Fitting an antibody to ribosomal protein L25

A surface that mixes oily side chains with amides and charges asks a binder to cover the former while supplying partners for the latter. The 50S ribosomal protein L25 of Buchnera aphidicola posed this problem to an antibody Fv. All structures were computed rather than measured, as was every verdict on whether a swap strengthened, weakened or maintained binding.

Target sequence: MLKIDVLEKNRSGTNFSRNLRIKSKLPAIIYGNKQKNISIILDHDFIFNIHLQDQFYKNNLILMLNTMKYFVKVQSIHYHVFKPKLLHVDFILVDK

Starting antibody: VH: EVQLVESGGGLVQPGGSLRLSCAASGFTISSYTIHWVRQAPGKGLEWVGLISLGKGKTIYDPKFQDRATISADNSKNTAYLQMNSLRAEDTAVYYCARLFLPYFDYWGQGTLVTVSS VL: DIQMTQSPSSLSASVGDRVTITCRASRDIVKALNWYQQKPGKAPKVLIYYADDLEEGVPSRFSGSGSGTDYTLTISSLQPEDFATYYCLQVLSLPFTFGQGTKVEIK

The predicted pose of the binder on its target:
Amino acid sequence: MLKIDVLEKNRSGTNFSRNLRIKSKLPAIIYGNKQKNISIILDHDFIFNIHLQDQFYKNNLILMLNTMKYFVKVQSIHYHVFKPKLLHVDFILVDK
Amino acid sequence: EVQLVESGGGLVQPGGSLRLSCAASGFTISSYTIHWVRQAPGKGLEWVGLISLGKGKTIYDPKFQDRATISADNSKNTAYLQMNSLRAEDTAVYYCARLFLPYFDYWGQGTLVTVSS
Amino acid sequence: DIQMTQSPSSLSASVGDRVTITCRASRDIVKALNWYQQKPGKAPKVLIYYADDLEEGVPSRFSGSGSGTDYTLTISSLQPEDFATYYCLQVLSLPFTFGQGTKVEIK
């Protein structure tokens, strides 16, 4: 099962060390959490690489947020209309 | 059983062109990216580029961008690498490989291209 | 492009020795690193993926570790079939880039 390291998206402040770890940011949301959705940041270049594969869409994935693991499936990807660039990704929580 | 078989290697004069084939069996190439990796004699591995037939994308290492064309024929379940303006430093074994995220799980046996006068 | 610096370029070892091979990335690759073994005349074969996950069917004497920019492949007790060339590969971003390789030879 593919593991993807992610950062938590924080409205009031981006942690300085988090910014140094991700060169090109891709916002995403994890849906299906009982309390609220989880906003995260992905590495754009990594997702742009792996989204070329059917495996990315068909298989369950593990999103690694600090010490937390979220078992998810890709729900949707949104592309820039004119540039080879991803705008955001929606994930849905799945059972383990 | 998953298998990749390269063909089309051989002796080519400098400035020449060559088209390599990567015939796949046991899986559909449109569901994966197919990558080309080369290895000069006695040297290390070097990534050349990929094709995603399912996404209609080709991506190359910039040093090959102007001389290489990767394509595929879904009806033949085959990927291709066309190399033009060949030079002596292009002498290498050329592999195709399937990416099963996050690693190359199957490789062909390789096909040798020799560029010599 | 992400540069991968692999060391040593070669080493000699005896059966039973502990062997350590390192790769350093030019930037944080977030464990998006694989280790491949290549024997003469053969295509490479994956040993370790995602820095420390052992591929099915690979002997447990192989292990990977590391994070950030520094990664290590360890062979805990070298066997005769382990004499080969080893490569790291970063798979964080395109173009993918290999380390230069480490040739492990019998002493």

Antibody residues carry H: for the heavy chain or L: for the light chain, and target residues have no prefix. Numbering is sequential along each chain. Each mutant was made from, and compared with, the best design so far, called the baseline.

The first mutant, L:aspartate 53 to glutamate, scored about level with the start, which remained the baseline. Both acids formed a salt bridge with the target's Lys3, so the extra methylene apparently added little.

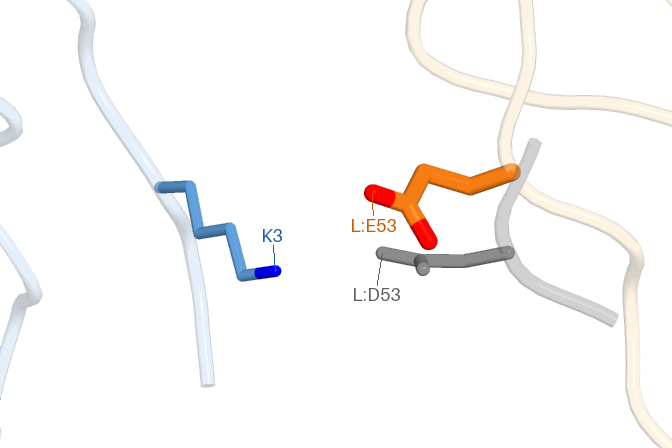
L:aspartate 53 to glutamate beside Lys3, with the old side chain gray, the new one orange and the target blue. In every panel, a dashed line is a polar contact in that particular model; the text counts only contacts that most of the models share.

Swapping H:serine 31 to aspartate and H:serine 52 to arginine gave a mutant far inferior by the score. H:Ser31 had only grazed Gln53 and Asp54, while H:Ser52 had hydrogen-bonded to the Leu52 backbone. The mutant could not be placed reliably on the target, so crowding by arginine and repulsion between aspartates remained conjectures.

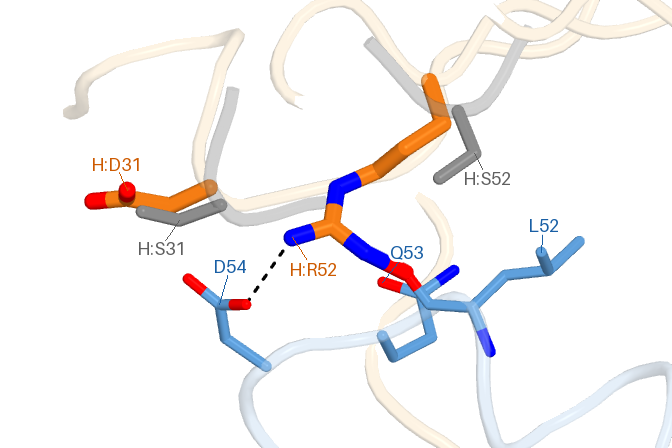
H:serine 52 to arginine and H:serine 31 to aspartate, with Leu52, Gln53 and Asp54.

The mutant with H:glycine 54 to phenylalanine and L:leucine 92 to tyrosine scored above the baseline and replaced it. Where glycine had made no lasting contact, H:Phe54 lay against Gln53, Asp54 and Tyr57. L:Tyr92 kept leucine's contact with Phe46, added a hydrogen bond between their backbones, and reached Asp43 and Asp45. Wider coverage plausibly helped, though neither swap could be credited alone.

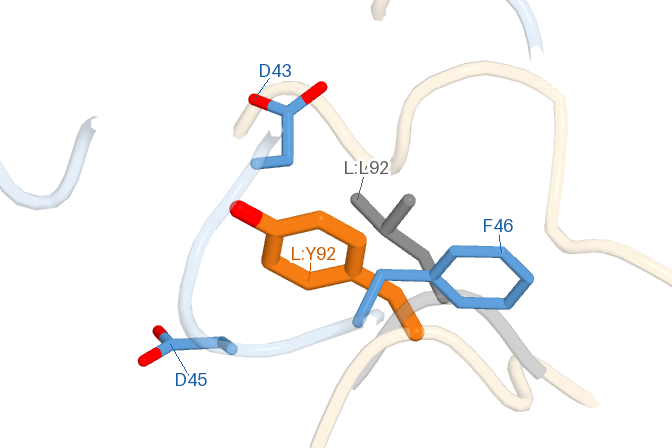
L:leucine 92 to tyrosine, with Asp43, Asp45 and Phe46.

Changing H:lysine 55 to serine put the score far below the new baseline. Lysine had stretched along His51, Leu52 and Tyr57 and hydrogen-bonded to Tyr57 and Tyr79. Serine retained only the Leu52 contact, probably because it was too short to reach the tyrosines.

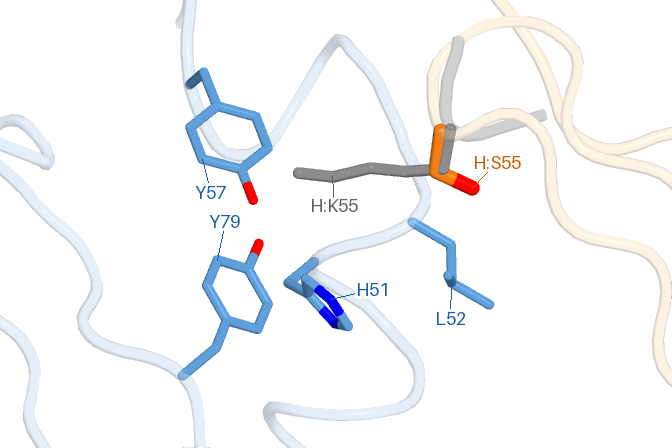
H:lysine 55 to serine, with His51, Leu52, Tyr57 and Tyr79.

Together, H:serine 31 to threonine and H:threonine 33 to leucine were inferior by the score. Position H:31 stayed at the fringe of the interface. H:Leu33 still touched Leu52 and Gln53 but lost threonine's hydrogen bonds to Gln53, and L:Tyr50 lost its bonds to Asp5. Removing a hydroxyl beside an amide was one plausible cost.

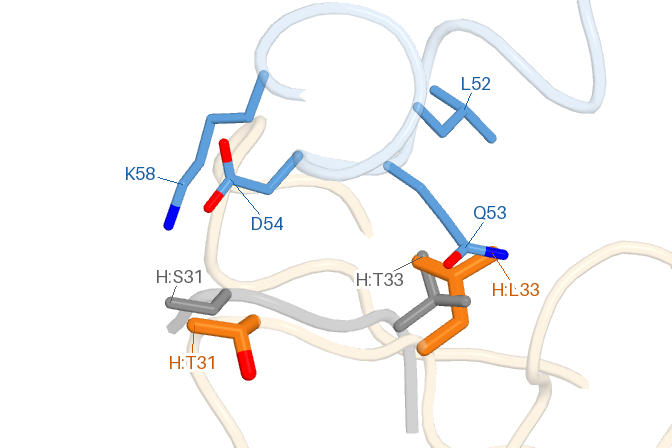
H:threonine 33 to leucine and H:serine 31 to threonine, with Leu52, Gln53, Asp54 and Lys58.

A mutant combining L:tyrosine 50 to alanine with L:phenylalanine 96 to tyrosine scored far below the baseline. L:Tyr50 had rested on Lys3 and hydrogen-bonded to both the backbone and side chain of Asp5, and alanine did none of this. L:Tyr96 gained a hydrogen bond to Asn49, but any benefit seemed to be outweighed by the lost hold on the target's N-terminal strand.

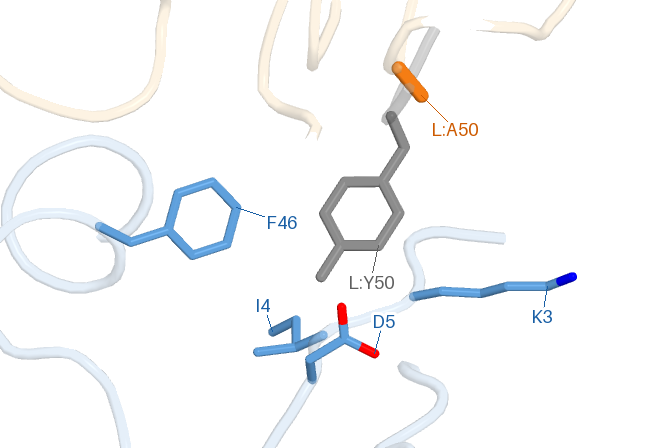
L:tyrosine 50 to alanine, with Lys3, Ile4, Asp5 and Phe46.

On its own, H:leucine 99 to phenylalanine proved inferior by the score. The ring still met Gln53, but the backbone hydrogen bond to that residue disappeared. The bulkier side chain may have shifted the loop, a reminder that a swap can disturb bonds made by the main chain.

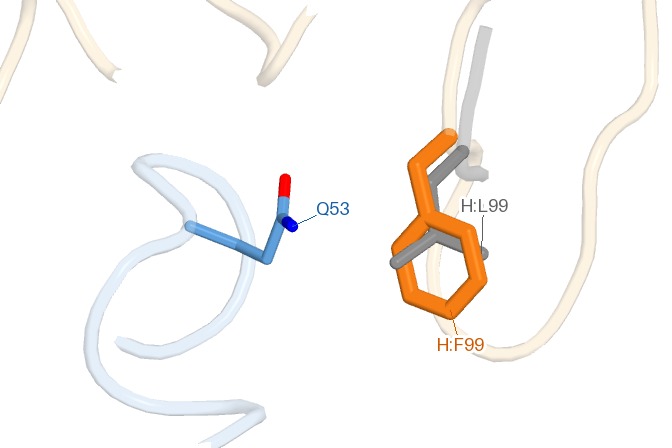
H:leucine 99 to phenylalanine, with Gln53.

With H:serine 52 to threonine and L:phenylalanine 96 to arginine, the score fell far below the baseline. The original residues had bonded to the Leu52 backbone and leaned on Asn49, respectively. No trustworthy model of the new complex emerged. Both mutants that enlarged H:Ser52 had now fared badly, hinting at a tight space, although each carried a second swap.

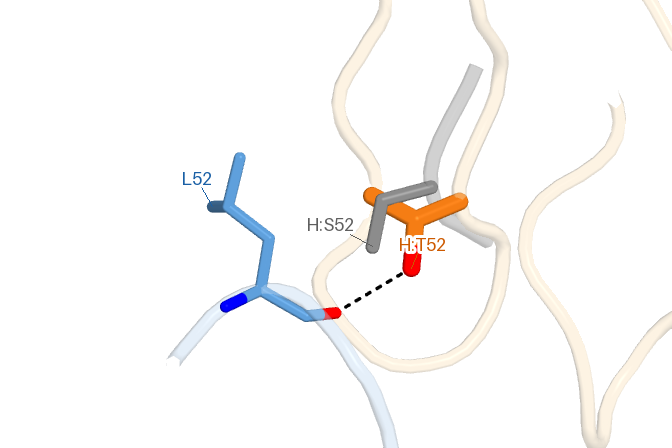
H:serine 52 to threonine, with Leu52.

The single swap of L:tyrosine 50 to phenylalanine scored below the baseline. Without its hydroxyl, the ring lost the hydrogen bonds to Asp5 and settled against Leu2 and Phe46 instead of Lys3. The salt bridge from L:Asp53 to Lys3 also vanished. A polar group on this ring therefore seemed more useful than additional oily contact.

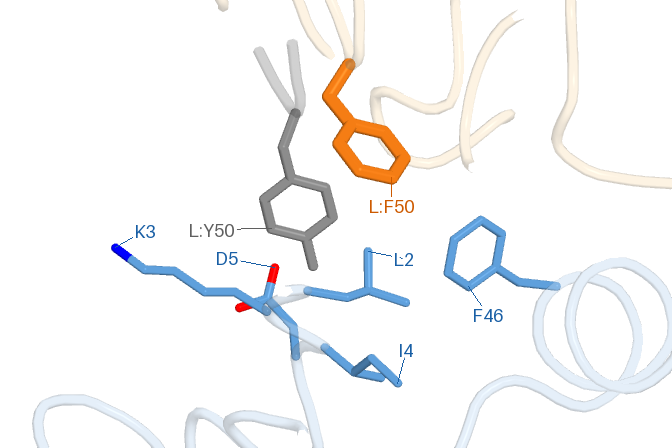
L:tyrosine 50 to phenylalanine, with Leu2, Lys3, Asp5 and Phe46.

Pairing H:leucine 101 to methionine with L:phenylalanine 96 to methionine left the score about unchanged, and the baseline stood. H:Met101 kept Leu2 and Ile50 as neighbours and traded Gln53 and Gln55 for Phe56, while L:Met96 only brushed Asn49. Flexible, nonpolar methionine appeared to be an adequate substitute in this combination.

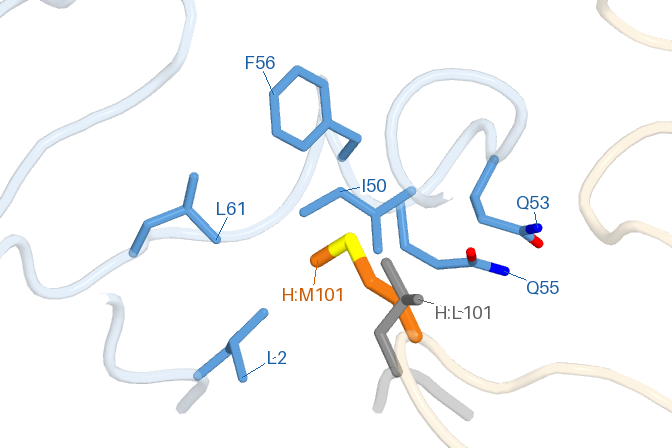
H:leucine 101 to methionine, with Leu2, Ile50, Gln53, Gln55 and Phe56.

Turning H:lysine 55 to glutamine gave a near tie with the baseline and was not carried forward. Glutamine preserved the hydrogen bonds to Tyr57 and Tyr79 and also bonded to the His51 backbone. Set beside the serine result, this suggested that reach and hydrogen bonding mattered more here than positive charge.

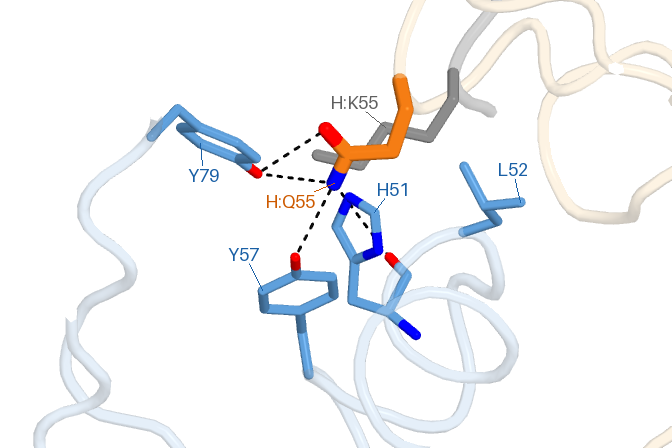
H:lysine 55 to glutamine, with His51, Leu52, Tyr57 and Tyr79.

Tried again on this baseline, L:aspartate 53 to glutamate scored about the same and was left behind. The salt bridge to Lys3 persisted, as might be expected when a flexible lysine can adjust to either length of acid.

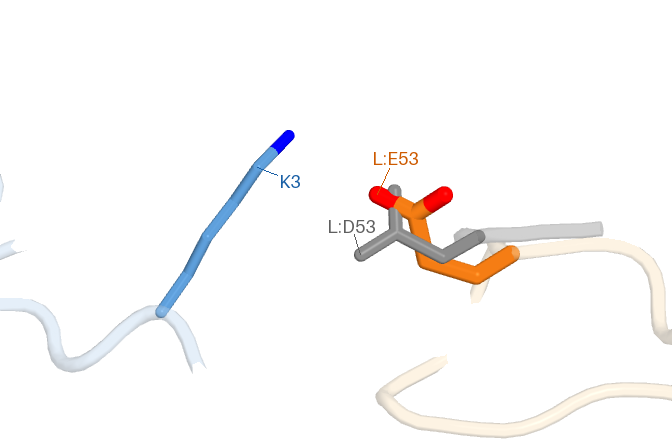
L:aspartate 53 to glutamate, with Lys3.

The mutant carrying H:phenylalanine 54 to arginine and L:tyrosine 50 to histidine was superior by the score and became the baseline. Arginine covered Gln53, Asp54 and Tyr57 as phenylalanine had, and added a salt bridge to Asp54, which H:Ser31 now engaged through hydrogen bonds as well. L:His50 lost the bond to the Asp5 backbone but still held its side chain and touched Lys3. Better pairing around Asp54 was a likely source of the gain, though the swaps were not separated.

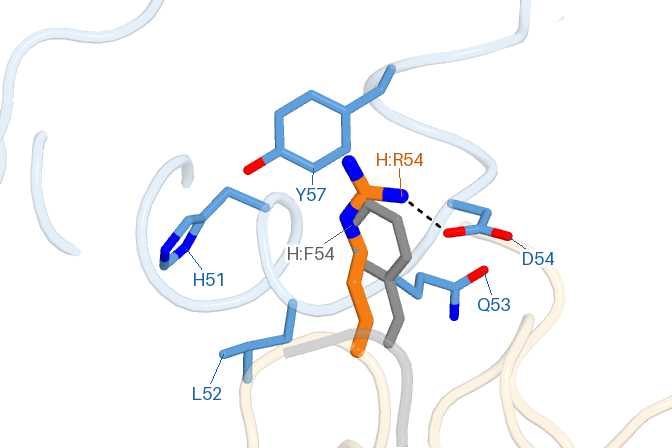
H:phenylalanine 54 to arginine, with Gln53, Asp54 and Tyr57.

Reverting L:tyrosine 92 to leucine scored above that baseline, and the swap was kept. Leucine gave up the hydrogen bond to Asp43 but still touched Asp43 and Phe46, kept a backbone bond to Asn49, and regained the one to Phe46, which had lapsed. Nearby, L:Arg27 formed a salt bridge with Asp45. The smaller side chain may have let the loop sit better, which also cast doubt on tyrosine's share in the earlier gain.

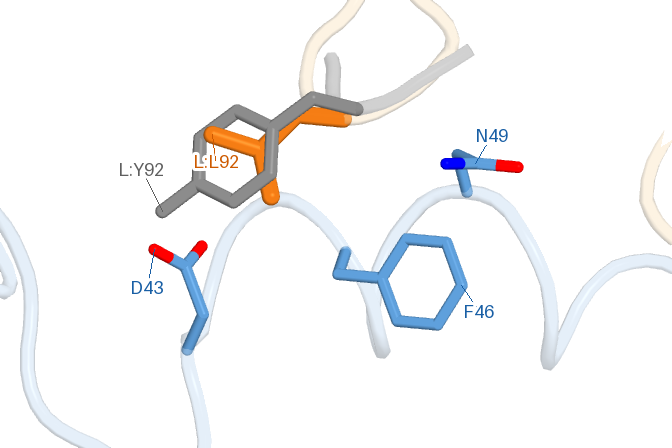
L:tyrosine 92 to leucine, with Asp43, Phe46 and Asn49.

Combining H:tyrosine 32 to valine with L:aspartate 53 to asparagine was far inferior by the score. Position H:32 only skimmed Gln53 either way, but its neighbour H:Ser31 lost its hydrogen bonds to Asp54. Neutral L:Asn53 could not maintain the salt bridge to Lys3. Lost charge, lost support for the heavy-chain loop, or both could have been responsible.

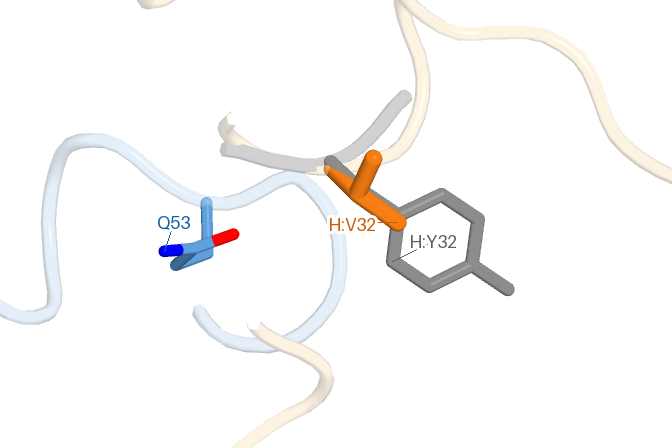
H:tyrosine 32 to valine, with Gln53.

The swaps H:leucine 101 to phenylalanine and L:arginine 27 to serine together scored far below the baseline. The ring kept Leu2, Ile50 and the backbone bond to Gln55, but lay against Phe46 and Asn49 instead of Gln53 and Gln55. L:Ser27 still touched Lys23 but lacked the salt bridge to Asp45. Backbone bonds from H:Ser31 and H:Leu99 also went, suggesting a wider disturbance.

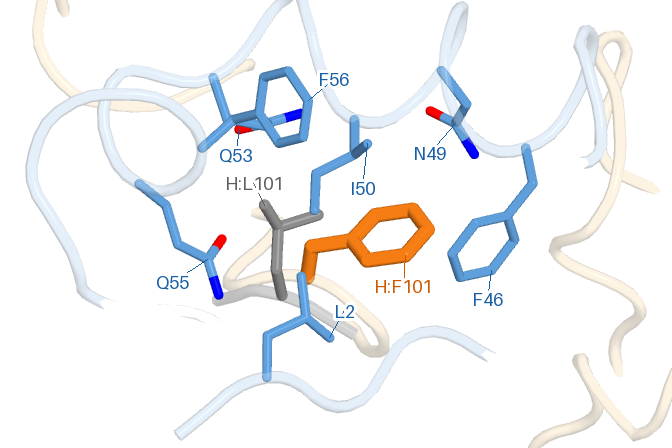
H:leucine 101 to phenylalanine, with Leu2, Phe46, Asn49, Ile50, Gln53 and Gln55.

Changing H:leucine 101 to asparagine and L:arginine 27 to asparagine produced a mutant inferior by the score. H:Asn101 hydrogen-bonded to Gln53 but placed a polar amide against oily Leu2 and Ile50. L:Asn27 let go of both Lys23 and Asp45. Either change could have outweighed the new bond.

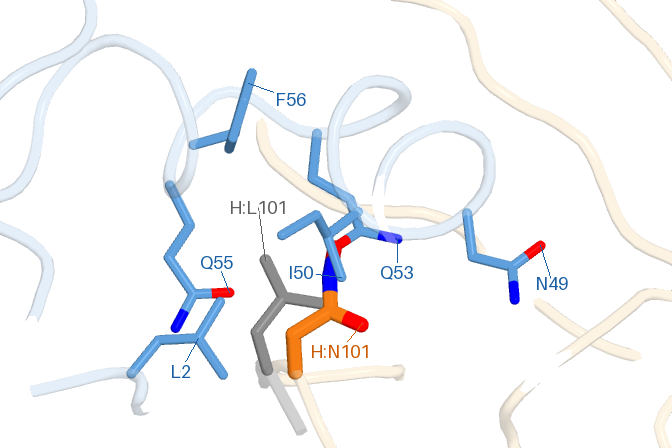
H:leucine 101 to asparagine, with Leu2, Ile50, Gln53 and Gln55.

A mutant with H:tyrosine 32 to serine and H:lysine 57 to valine scored below the baseline. Neither position made more than glancing contact before or after, so their own contacts did not explain the drop. Hydrogen bonds from H:Ser31 to Asp54 and from H:Leu99 to Gln53 were lost, consistent with an indirect effect on loop shape.

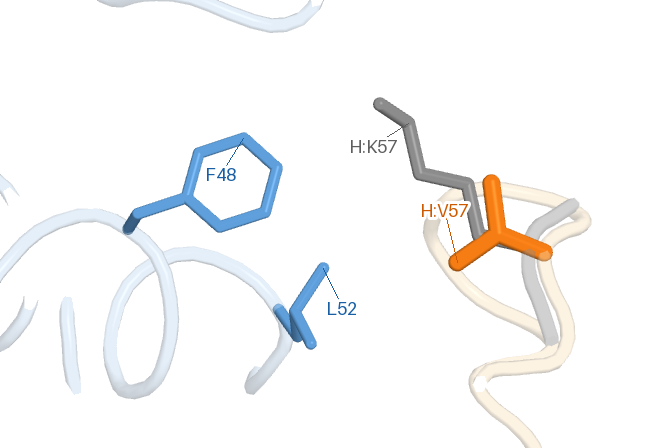
H:lysine 57 to valine, with Phe48 and Leu52.

The best design overall was the one obtained by restoring L:Leu92. It scored far above the start and had a confidently predicted interface, yet differed only by H:glycine 54 to arginine and L:tyrosine 50 to histidine.

Final antibody: VH: EVQLVESGGGLVQPGGSLRLSCAASGFTISSYTIHWVRQAPGKGLEWVGLISLRKGKTIYDPKFQDRATISADNSKNTAYLQMNSLRAEDTAVYYCARLFLPYFDYWGQGTLVTVSS VL: DIQMTQSPSSLSASVGDRVTITCRASRDIVKALNWYQQKPGKAPKVLIYHADDLEEGVPSRFSGSGSGTDYTLTISSLQPEDFATYYCLQVLSLPFTFGQGTKVEIK

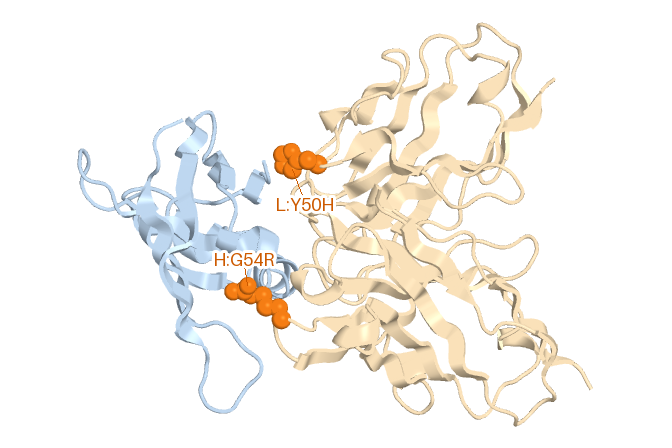
The whole final complex, with the target pale blue, the antibody pale orange, and the changed side chains H:Arg54 and L:His50 as orange spheres.

On the heavy chain, the predictions favored arginine at H:54 to cover the target's helix and pair with Asp54, and a long hydrogen-bonding side chain, lysine or glutamine, at H:55 to reach Tyr57 and Tyr79. They favored keeping small hydroxyl residues at H:31, H:33 and H:52 along Leu52 to Asp54, leucine at H:99, and leucine or possibly methionine at H:101 against Leu2 and Ile50. On the light chain, they favored a ring able to hydrogen-bond to Asp5 at L:50, an acid facing Lys3 at L:53, leucine over Phe46 at L:92, and arginine near Asp45 at L:27.

The clearest things to avoid, by the same predictions, were a short side chain at H:55, a nonpolar one at L:50, and phenylalanine at H:99. Paired swaps argued more tentatively against enlarging H:Ser52, replacing H:Tyr32, putting an aromatic or polar residue at H:101, or removing the charges at L:27 and L:53.